# Reshaping an antibody against a Paraburkholderia surface-adhesin E family protein

The starting design is an antibody Fv whose heavy and light loops both rest on a surface-adhesin E family protein from Paraburkholderia, or possibly one domain of it.

Target: MFRKIGLAAALLGSLAIAHASNWQLIATPNSGDIEIDLSSVSRSGSLVKIWLRRVYPNGFNDGSFAKPVSIRQVRWIIDCQRRSVAQGEIVLYDMQHEILFQTRGAPNDFEDVTPDSTGEAIADRLCKQ

Starting design: VH: EVQLVESGGGLVQPGGSLRLSCAASGYTFTNYAINWVRQAPGKGLEWVGWINILLGLITYAADFKRRFTFSLDTSKSTAYLQMNSLRAEDTAVYYCAKIYYPLFDFSYAMGVWGQGTLVTVSS VL: DIQMTQSPSSLSASVGDRVTITCSASQDIDIQLNWYQQKPGKAPKVLIYFADELASGVPSRFSGSGSGTDFTLTISSLQPEDFATYYCQQFNSEYWTFGQGTKVEIK

Modelled complex:
Amino acid sequence: MFRKIGLAAALLGSLAIAHASNWQLIATPNSGDIEIDLSSVSRSGSLVKIWLRRVYPNGFNDGSFAKPVSIRQVRWIIDCQRRSVAQGEIVLYDMQHEILFQTRGAPNDFEDVTPDSTGEAIADRLCKQ
Amino acid sequence: EVQLVESGGGLVQPGGSLRLSCAASGYTFTNYAINWVRQAPGKGLEWVGWINILLGLITYAADFKRRFTFSLDTSKSTAYLQMNSLRAEDTAVYYCAKIYYPLFDFSYAMGVWGQGTLVTVSS
Amino acid sequence: DIQMTQSPSSLSASVGDRVTITCSASQDIDIQLNWYQQKPGKAPKVLIYFADELASGVPSRFSGSGSGTDFTLTISSLQPEDFATYYCQQFNSEYWTFGQGTKVEIK
């Protein structure tokens, strides 16, 4: 009986723990807003991990997918000492906010942050704590 | 310094095959798409297609998908364009090009280009 | 495929002139358009992405505008190094296409 009650409580607890994300605007290029989910930040040594997203209000249509992309969401892994970024999981959402595409990315493939880029601005904000 | 260097161009007869190479350096090869673009003598640019391992996307322009194949050797940071059943109209300079922005952005602008390699299809 | 038509095919201009090049898409491509410059014997160079965003290191005399089907590249004051061929390129569909090019020549 406790295992069944514990499973039900865990499911209700999971729904409560699945709290709404905390998306904050960080850049407004003409092609769409760039946001970070501040509730998703995790830190380990020199690494900072966070969800970022690019929002396409009118949909991005590249033809490789059956529907336009409304959101490209990516898990960034930032090495703050080396000032480099790897991409973890990548999620694409359609205009109805359903997952259109998802992949594991390349979480060990770091590349230097481009100077004077939006990516540098994001890394600078996250690395200064 | 980010660089792309094409090689493998040359003279080939109609119906022949040729493999072009695009050697990349100065960036993490698997994090960007490689595009192939060609230009016939005195003509405009024509997109051949692209490959992106990270996103799992490969697209050939419709005119090429039966005769041209993209592949990669990630250990050598090199992309390949295999061209089969070559025709006179395939005579062109062939460029490889890397996208301009990091993997986060969908702009797909081709920001870094190689010098090109000439393919001549003639009997 | 989405056809991209540039106008004019060529033009002659003097240093200091304002130059305008147009690009028309056969269907709505939103802002999914890039502009390139190519000099003879050289690879193309990106100028503008997403219709109006200036690429890094590109002089501010270059500007882009437009959405939907009609797009414009403007050079506000033509310089000697701007004599080149200019291409628009759409990335709205599965098959990306270039315009036929606009050659800007010295008058």

Binder residues carry H: or L: and are numbered sequentially along each chain, without a standard antibody scheme; unprefixed residues are the target's. Every structure and binding outcome here is computed, not measured.

CDR-H3 lies across the target strands bearing Arg54, Arg72 and Trp76. CDR-H1 meets Asp109 and Glu111, CDR-H2 sits by Ile90, and the light chain covers the loops at Asn30–Ser31 and Phe60–Asn61. Each step is compared with the current lead, initially this design.

## 1. H:F106W

H:Phe106, in CDR-H3, nestles among Tyr56, Phe60, Val69, Arg72 and Leu92. Where should a tryptophan variant rank?

About level with the lead in predicted binding, so the swap is dropped. The pose shifts, and the larger ring rests on Arg72 and Ile90, apparently trading one set of contacts for a comparable one.

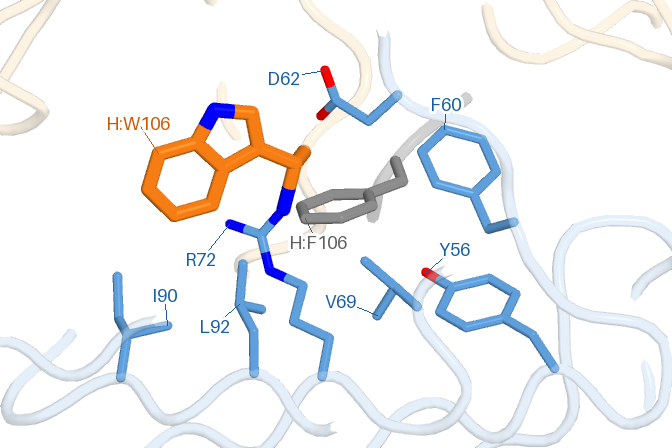
H:F106W near Phe60, Arg72 and Ile90, with the old side chain gray, the new one orange and target residues blue. The close-ups each come from a single predicted structure, whose polar contacts are dashed; only those that persist from model to model count as bonds in the text.

## 2. H:D105E

H:Asp105, also in CDR-H3, forms a salt bridge with Arg54. Does lengthening it to glutamate help, hurt or do neither?

It hurts predicted binding and is discarded. Glutamate keeps the bridge and adds a hydrogen bond to Tyr56, but the pose moves and H:Tyr32 loses Glu111. The extra reach may cost more elsewhere than it gains locally.

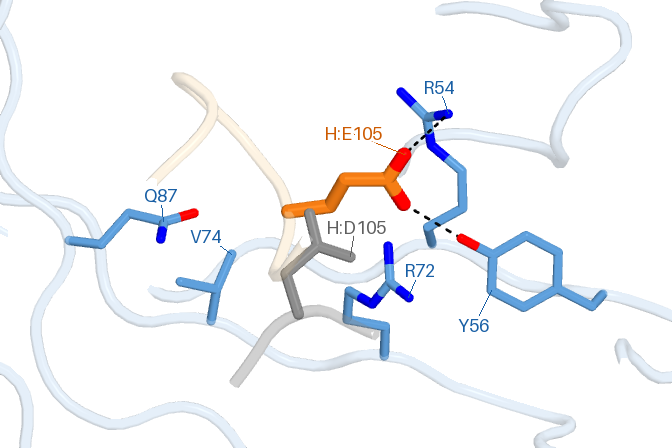
H:D105E near Arg54 and Tyr56, with the old binder laid onto the new pose.

## 3. H:L103N and H:F106G

H:Leu103 touches Gln87 and bonds to Arg72 through its backbone, while H:Phe106 occupies its largely hydrophobic niche. Is this pair an improvement or a liability?

A predicted liability, so the lead stands. Asparagine keeps the backbone bond but loses Gln87, glycine only grazes Phe60 and Arg72, and the H:Asp105 salt bridge disappears. Lost packing and a floppier loop are plausible causes, though the swaps cannot be separated.

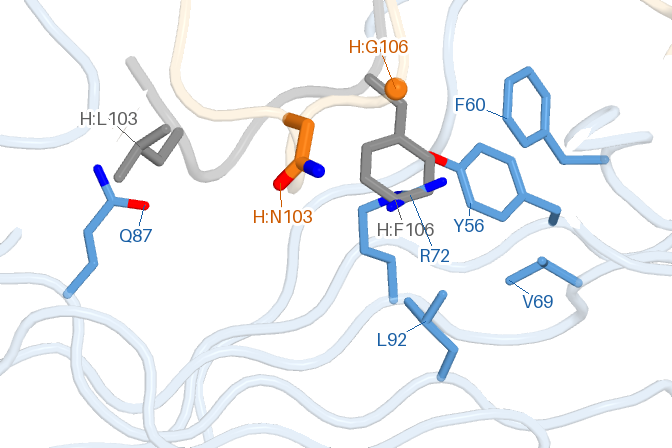
H:L103N and H:F106G near Phe60, Arg72 and Gln87.

## 4. H:Y32I and H:L54E

In CDR-H1, H:Tyr32 hydrogen-bonds to Glu111; in CDR-H2, H:Leu54 lies against Ile90, Gly105 and Ala106. How should the double variant rank?

Above the lead, by prediction, and both swaps carry forward. H:Glu54 forms a salt bridge with Arg72 while still touching Ile90. H:Ile32 makes no lasting contact, but H:Lys98 now pairs with Glu111. The new charge pairs may explain the gain, with neither swap isolated.

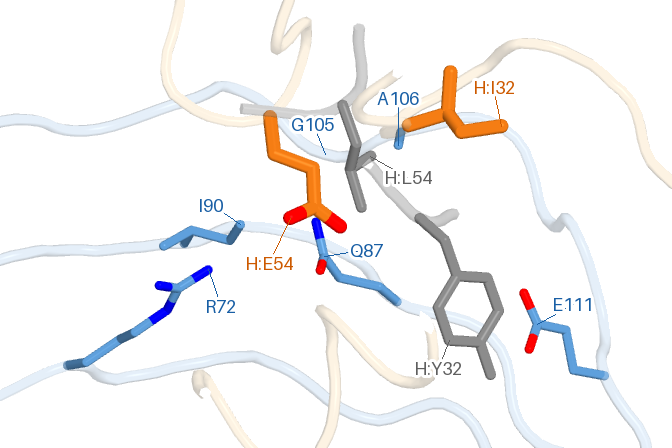
H:Y32I and H:L54E near Arg72, Ile90 and Glu111.

## 5. H:Y100E, H:F106A and H:Y108V

Within the lead's CDR-H3, H:Tyr100 brushes Thr114, H:Phe106 contacts Arg72 and Val74, and H:Tyr108 lies against Phe60 and hydrogen-bonds to Asp62. Helpful, harmful or neutral?

Very harmful in the prediction, and the set is rejected. No reliable pose emerges, so there are no new contacts to read. Removing so much aromatic bulk could undermine both the loop's shape and its binding surface.

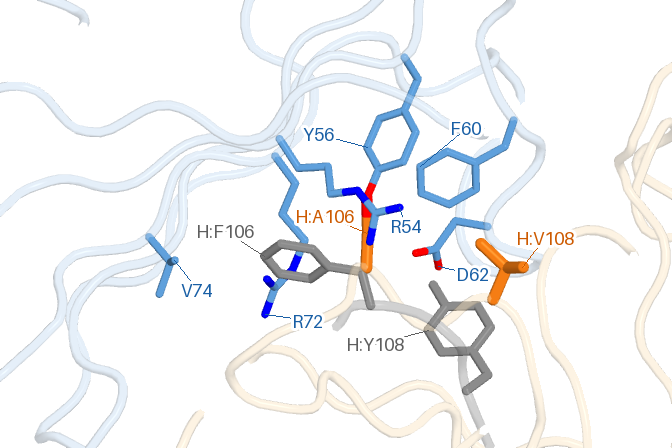
H:F106A and H:Y108V near Phe60, Asp62, Arg72 and Val74.

## 6. H:Y101V, L:I31K and L:E53H

H:Tyr101 has no stable target contact. L:Ile31, in CDR-L1, touches Ser31, and L:Glu53, in CDR-L2, hydrogen-bonds to it. Do these swaps improve binding or burden it?

They are predicted to burden it heavily, and none is kept. The binder's placement is too uncertain to assign blame. A more positive light chain may suit this patch poorly, or H:Tyr101 may support its own loop.

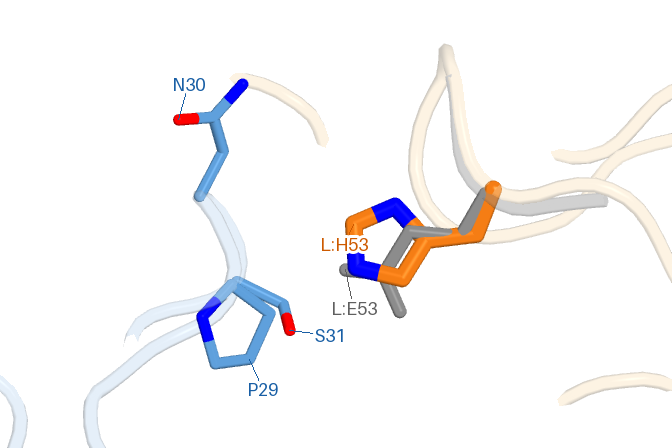
L:E53H near Pro29, Asn30 and Ser31, with the variant laid onto the earlier design's pose.

## 7. H:T30H

H:Thr30, in CDR-H1, only skims Pro107 and Asp109. Where does histidine place the design?

Roughly level in modelled binding, leaving the lead unchanged. Histidine skims the stretch from Ala106 to Asp109 just as lightly, suggesting that this edge has room for a ring but offers it little.

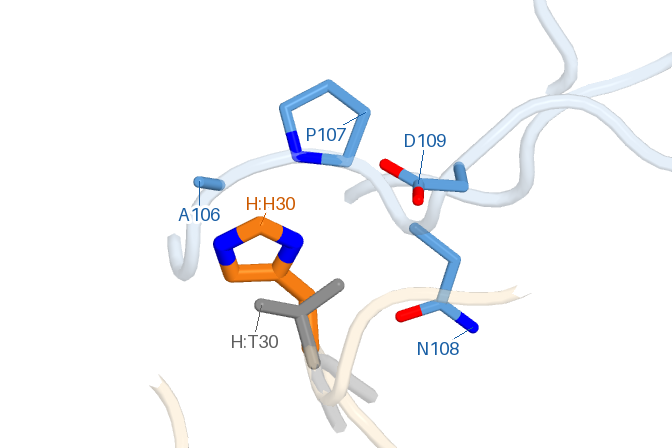
H:T30H beside Ala106, Pro107, Asn108 and Asp109.

## 8. H:E54L, H:L55Y and H:D105N

H:Glu54 pairs with Arg72 and touches Ile90, H:Leu55 rests on Phe101, and H:Asp105 now scarcely reaches Arg54. Will these swaps help, hurt or cancel out?

They help predicted binding, and this becomes the current lead. The restored H:Leu54 covers Ile90 and Phe101, and H:Asn105 hydrogen-bonds to Gln87. H:Tyr55 contacts Ser64, Phe65, Leu92 and Phe101 and hydrogen-bonds to Asp62. A ring with a polar tip seems well suited to this mixed surface, although the gain belongs to the trio.

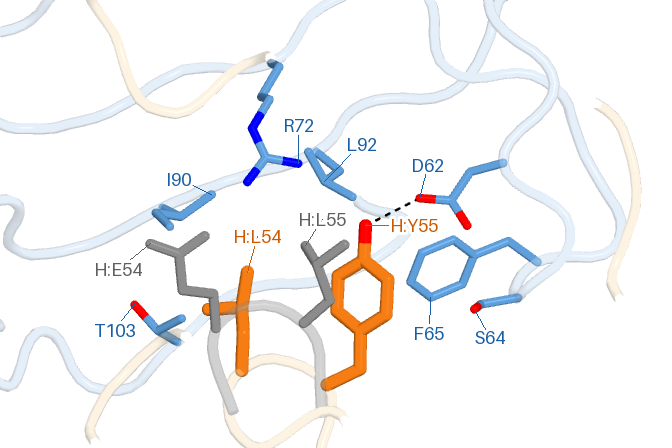
H:E54L and H:L55Y among Asp62, Phe65, Arg72, Ile90 and Leu92.

## 9. H:T28S

H:Thr28, in CDR-H1, hydrogen-bonds to Asp109 through backbone and side chain. Is serine an asset or a liability?

Neither, as modelled, and threonine stays. Serine preserves those bonds, so the methyl group probably contributes little.

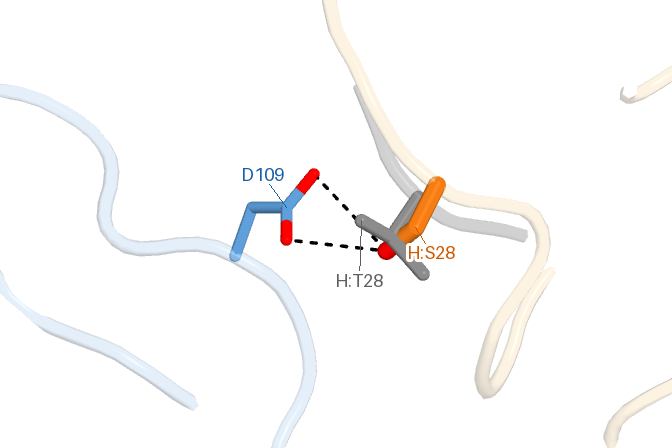
H:T28S beside Asp109.

## 10. L:F50I

L:Phe50, in CDR-L2, sits against Ser31 and Phe60. How should an isoleucine variant rank?

Far below the lead in predicted binding, so it is dropped. Isoleucine keeps Ser31 but loses Phe60, and H:Tyr55 loses Asp62. A flat ring may be needed to span these target loops; hydrophobicity alone seems insufficient.

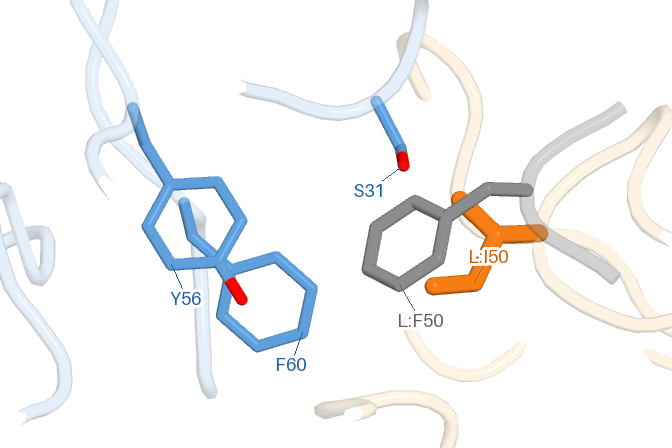
L:F50I near Ser31, Tyr56 and Phe60.

## 11. H:Y55Q

H:Tyr55 bonds to Asp62 and contacts Ser64, Phe65, Leu92 and Phe101. Does glutamine help, hurt or leave things even?

It is predicted to hurt badly, and tyrosine stays. Glutamine retains only Phe101, which neighboring H:Leu54 loses. This single swap shows that the position matters, probably because the ring both fills the space and aims its hydroxyl at Asp62.

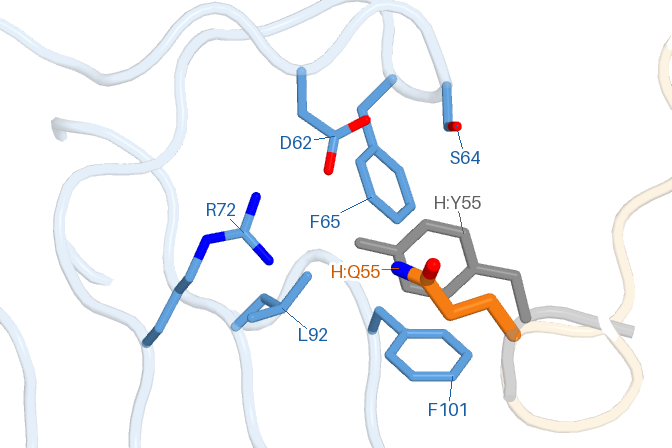
H:Y55Q among Asp62, Ser64, Phe65, Leu92 and Phe101.

## 12. L:Q32E

L:Gln32, in CDR-L1, lies against Phe60 and Asn61 and hydrogen-bonds to the Asn61 backbone. Is glutamate an improvement or a drawback?

A drawback in the prediction, so it is set aside. Glutamate keeps Phe60 but loses Asn61. It lacks the amide's hydrogen-bond donor and brings negative charge near Asp62, either of which could account for the loss.

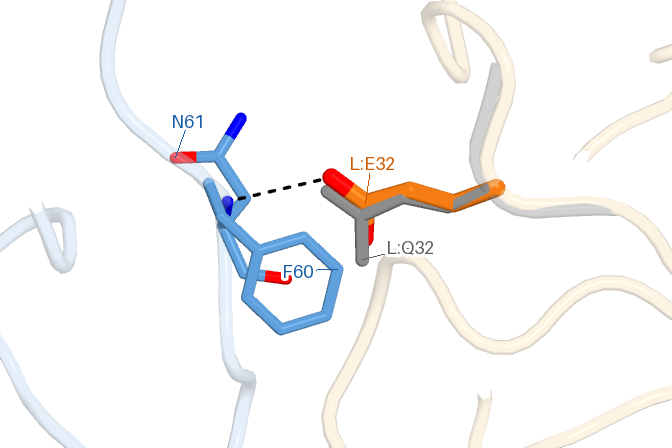
L:Q32E beside Phe60 and Asn61.

## 13. L:D52N

L:Asp52, in CDR-L2, hydrogen-bonds to Asn30. Where should its amide counterpart rank?

Above the lead in predicted binding, and it takes over. Asparagine keeps the bond and fits more closely against Asn30, which L:Ile31 and L:Phe50 now also engage. L:Glu53 loses a salt bridge with Arg54, yet the design gains overall. A neutral amide is probably easier to bury against this uncharged loop.

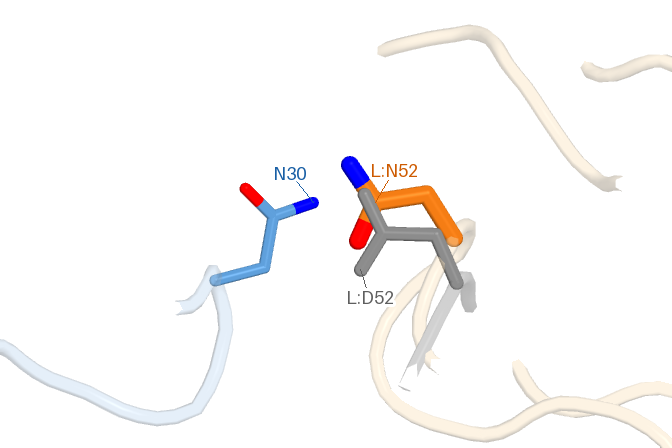
L:D52N beside Asn30.

## 14. H:L57M

H:Leu57, in CDR-H2, makes only glancing contact with Ser64. Does methionine help, hurt or make no difference?

It is about neutral by prediction and is not adopted. Methionine settles against Ser64, but covering a small polar residue at the rim likely earns little.

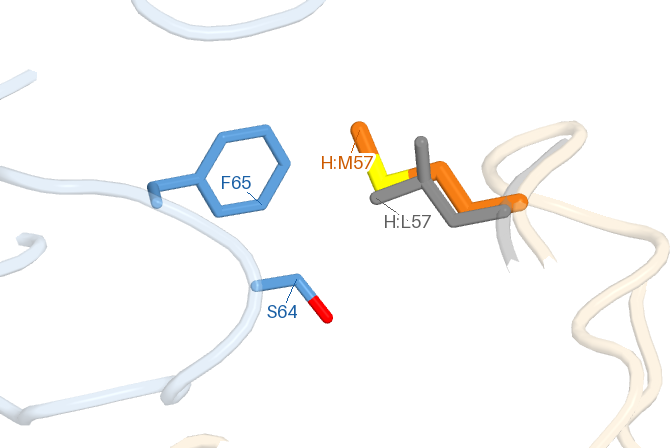
H:L57M near Ser64 and Phe65.

## 15. H:N31D, H:N105H and L:F50M

H:Asn31 hydrogen-bonds to Asn108, and H:Asn105 now rests on Arg54. L:Phe50 touches Asn30, Ser31 and Phe60, with a backbone bond to Asn30. Is this set a benefit or a liability?

A large predicted liability, so the lead holds. Aspartate keeps Asn108, while histidine hardly reaches Arg54. Methionine retains Ser31 and the backbone bond but loses Phe60. That echoes step 10, though the other swaps may share the blame.

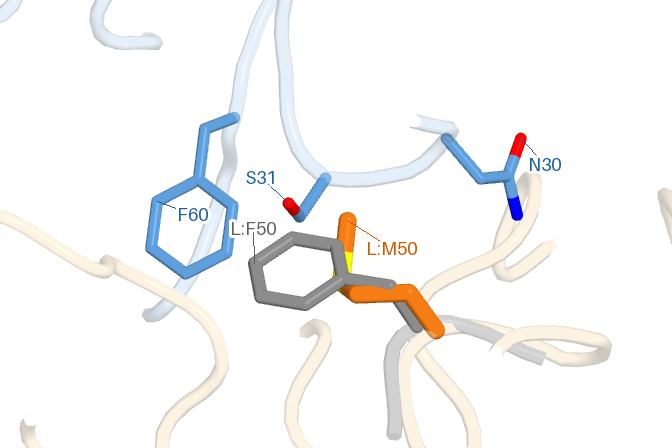
L:F50M near Asn30, Ser31 and Phe60.

## 16. H:L57Q and L:F50Q

H:Leu57 grazes Ser64, and L:Phe50 spans Asn30, Ser31 and Phe60. How should the variant with glutamine at both rank?

Far below the lead in modelled binding, and it is rejected. H:Gln57 gains a hydrogen bond to the Ser64 backbone, but L:Gln50 only brushes Ser31, Arg54 and Phe60, and H:Tyr55 loses Asp62. The missing ring is the likelier cause, given step 10, but it is not isolated here.

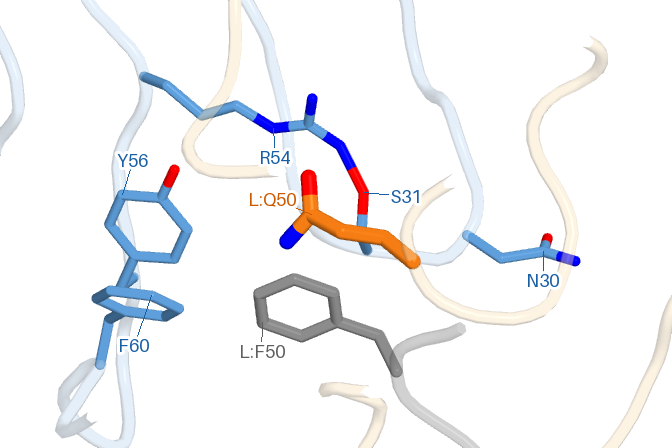
L:F50Q near Asn30, Ser31, Arg54 and Phe60.

## The resulting design

The best design is the lead from step 13, carrying H:Y32I, H:L55Y, H:D105N and L:D52N, with H:Leu54 back as it began. Its predicted binding is far better than the starting design's, and its interface is modelled with confidence.

Final design: VH: EVQLVESGGGLVQPGGSLRLSCAASGYTFTNIAINWVRQAPGKGLEWVGWINILYGLITYAADFKRRFTFSLDTSKSTAYLQMNSLRAEDTAVYYCAKIYYPLFNFSYAMGVWGQGTLVTVSS VL: DIQMTQSPSSLSASVGDRVTITCSASQDIDIQLNWYQQKPGKAPKVLIYFANELASGVPSRFSGSGSGTDFTLTISSLQPEDFATYYCQQFNSEYWTFGQGTKVEIK

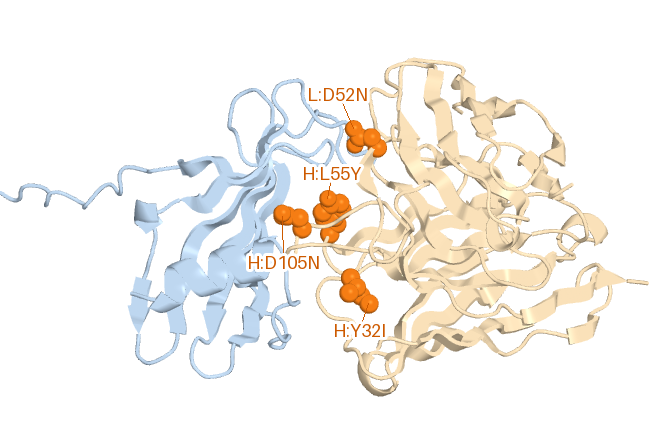
The whole final complex, with the target pale blue, the binder pale orange and side chains that differ from the start as orange spheres.

## What this target wants

The predictions favor aromatic rings on either side of the Phe60–Phe65 loop. The clearest cases are H:Tyr55, which reaches Asp62 while covering Phe65, Leu92 and Phe101, and L:Phe50, which links Phe60 to Asn30 and Ser31. H:Tyr108 and L:Phe91 also meet Phe60. On the strands, H:Leu54 covers Ile90 and Phe101, and H:Leu103 and H:Phe104 cover Trp76, though no swap isolates their worth.

At the polar contacts, the predictions prefer neutral amides to acids: L:Gln32 for the Asn61 backbone and L:Asn52 for Asn30. H:Asn105 fits that pattern but arrived with other swaps. H:Thr28, H:Thr30 and H:Leu57 each tolerate the single swap tried, without a clear gain.

They disfavor giving up the ring at L:Phe50 or H:Tyr55, putting glutamate at H:105 or L:32, and stripping bulky side chains from CDR-H3, although that last warning rests on combined swaps.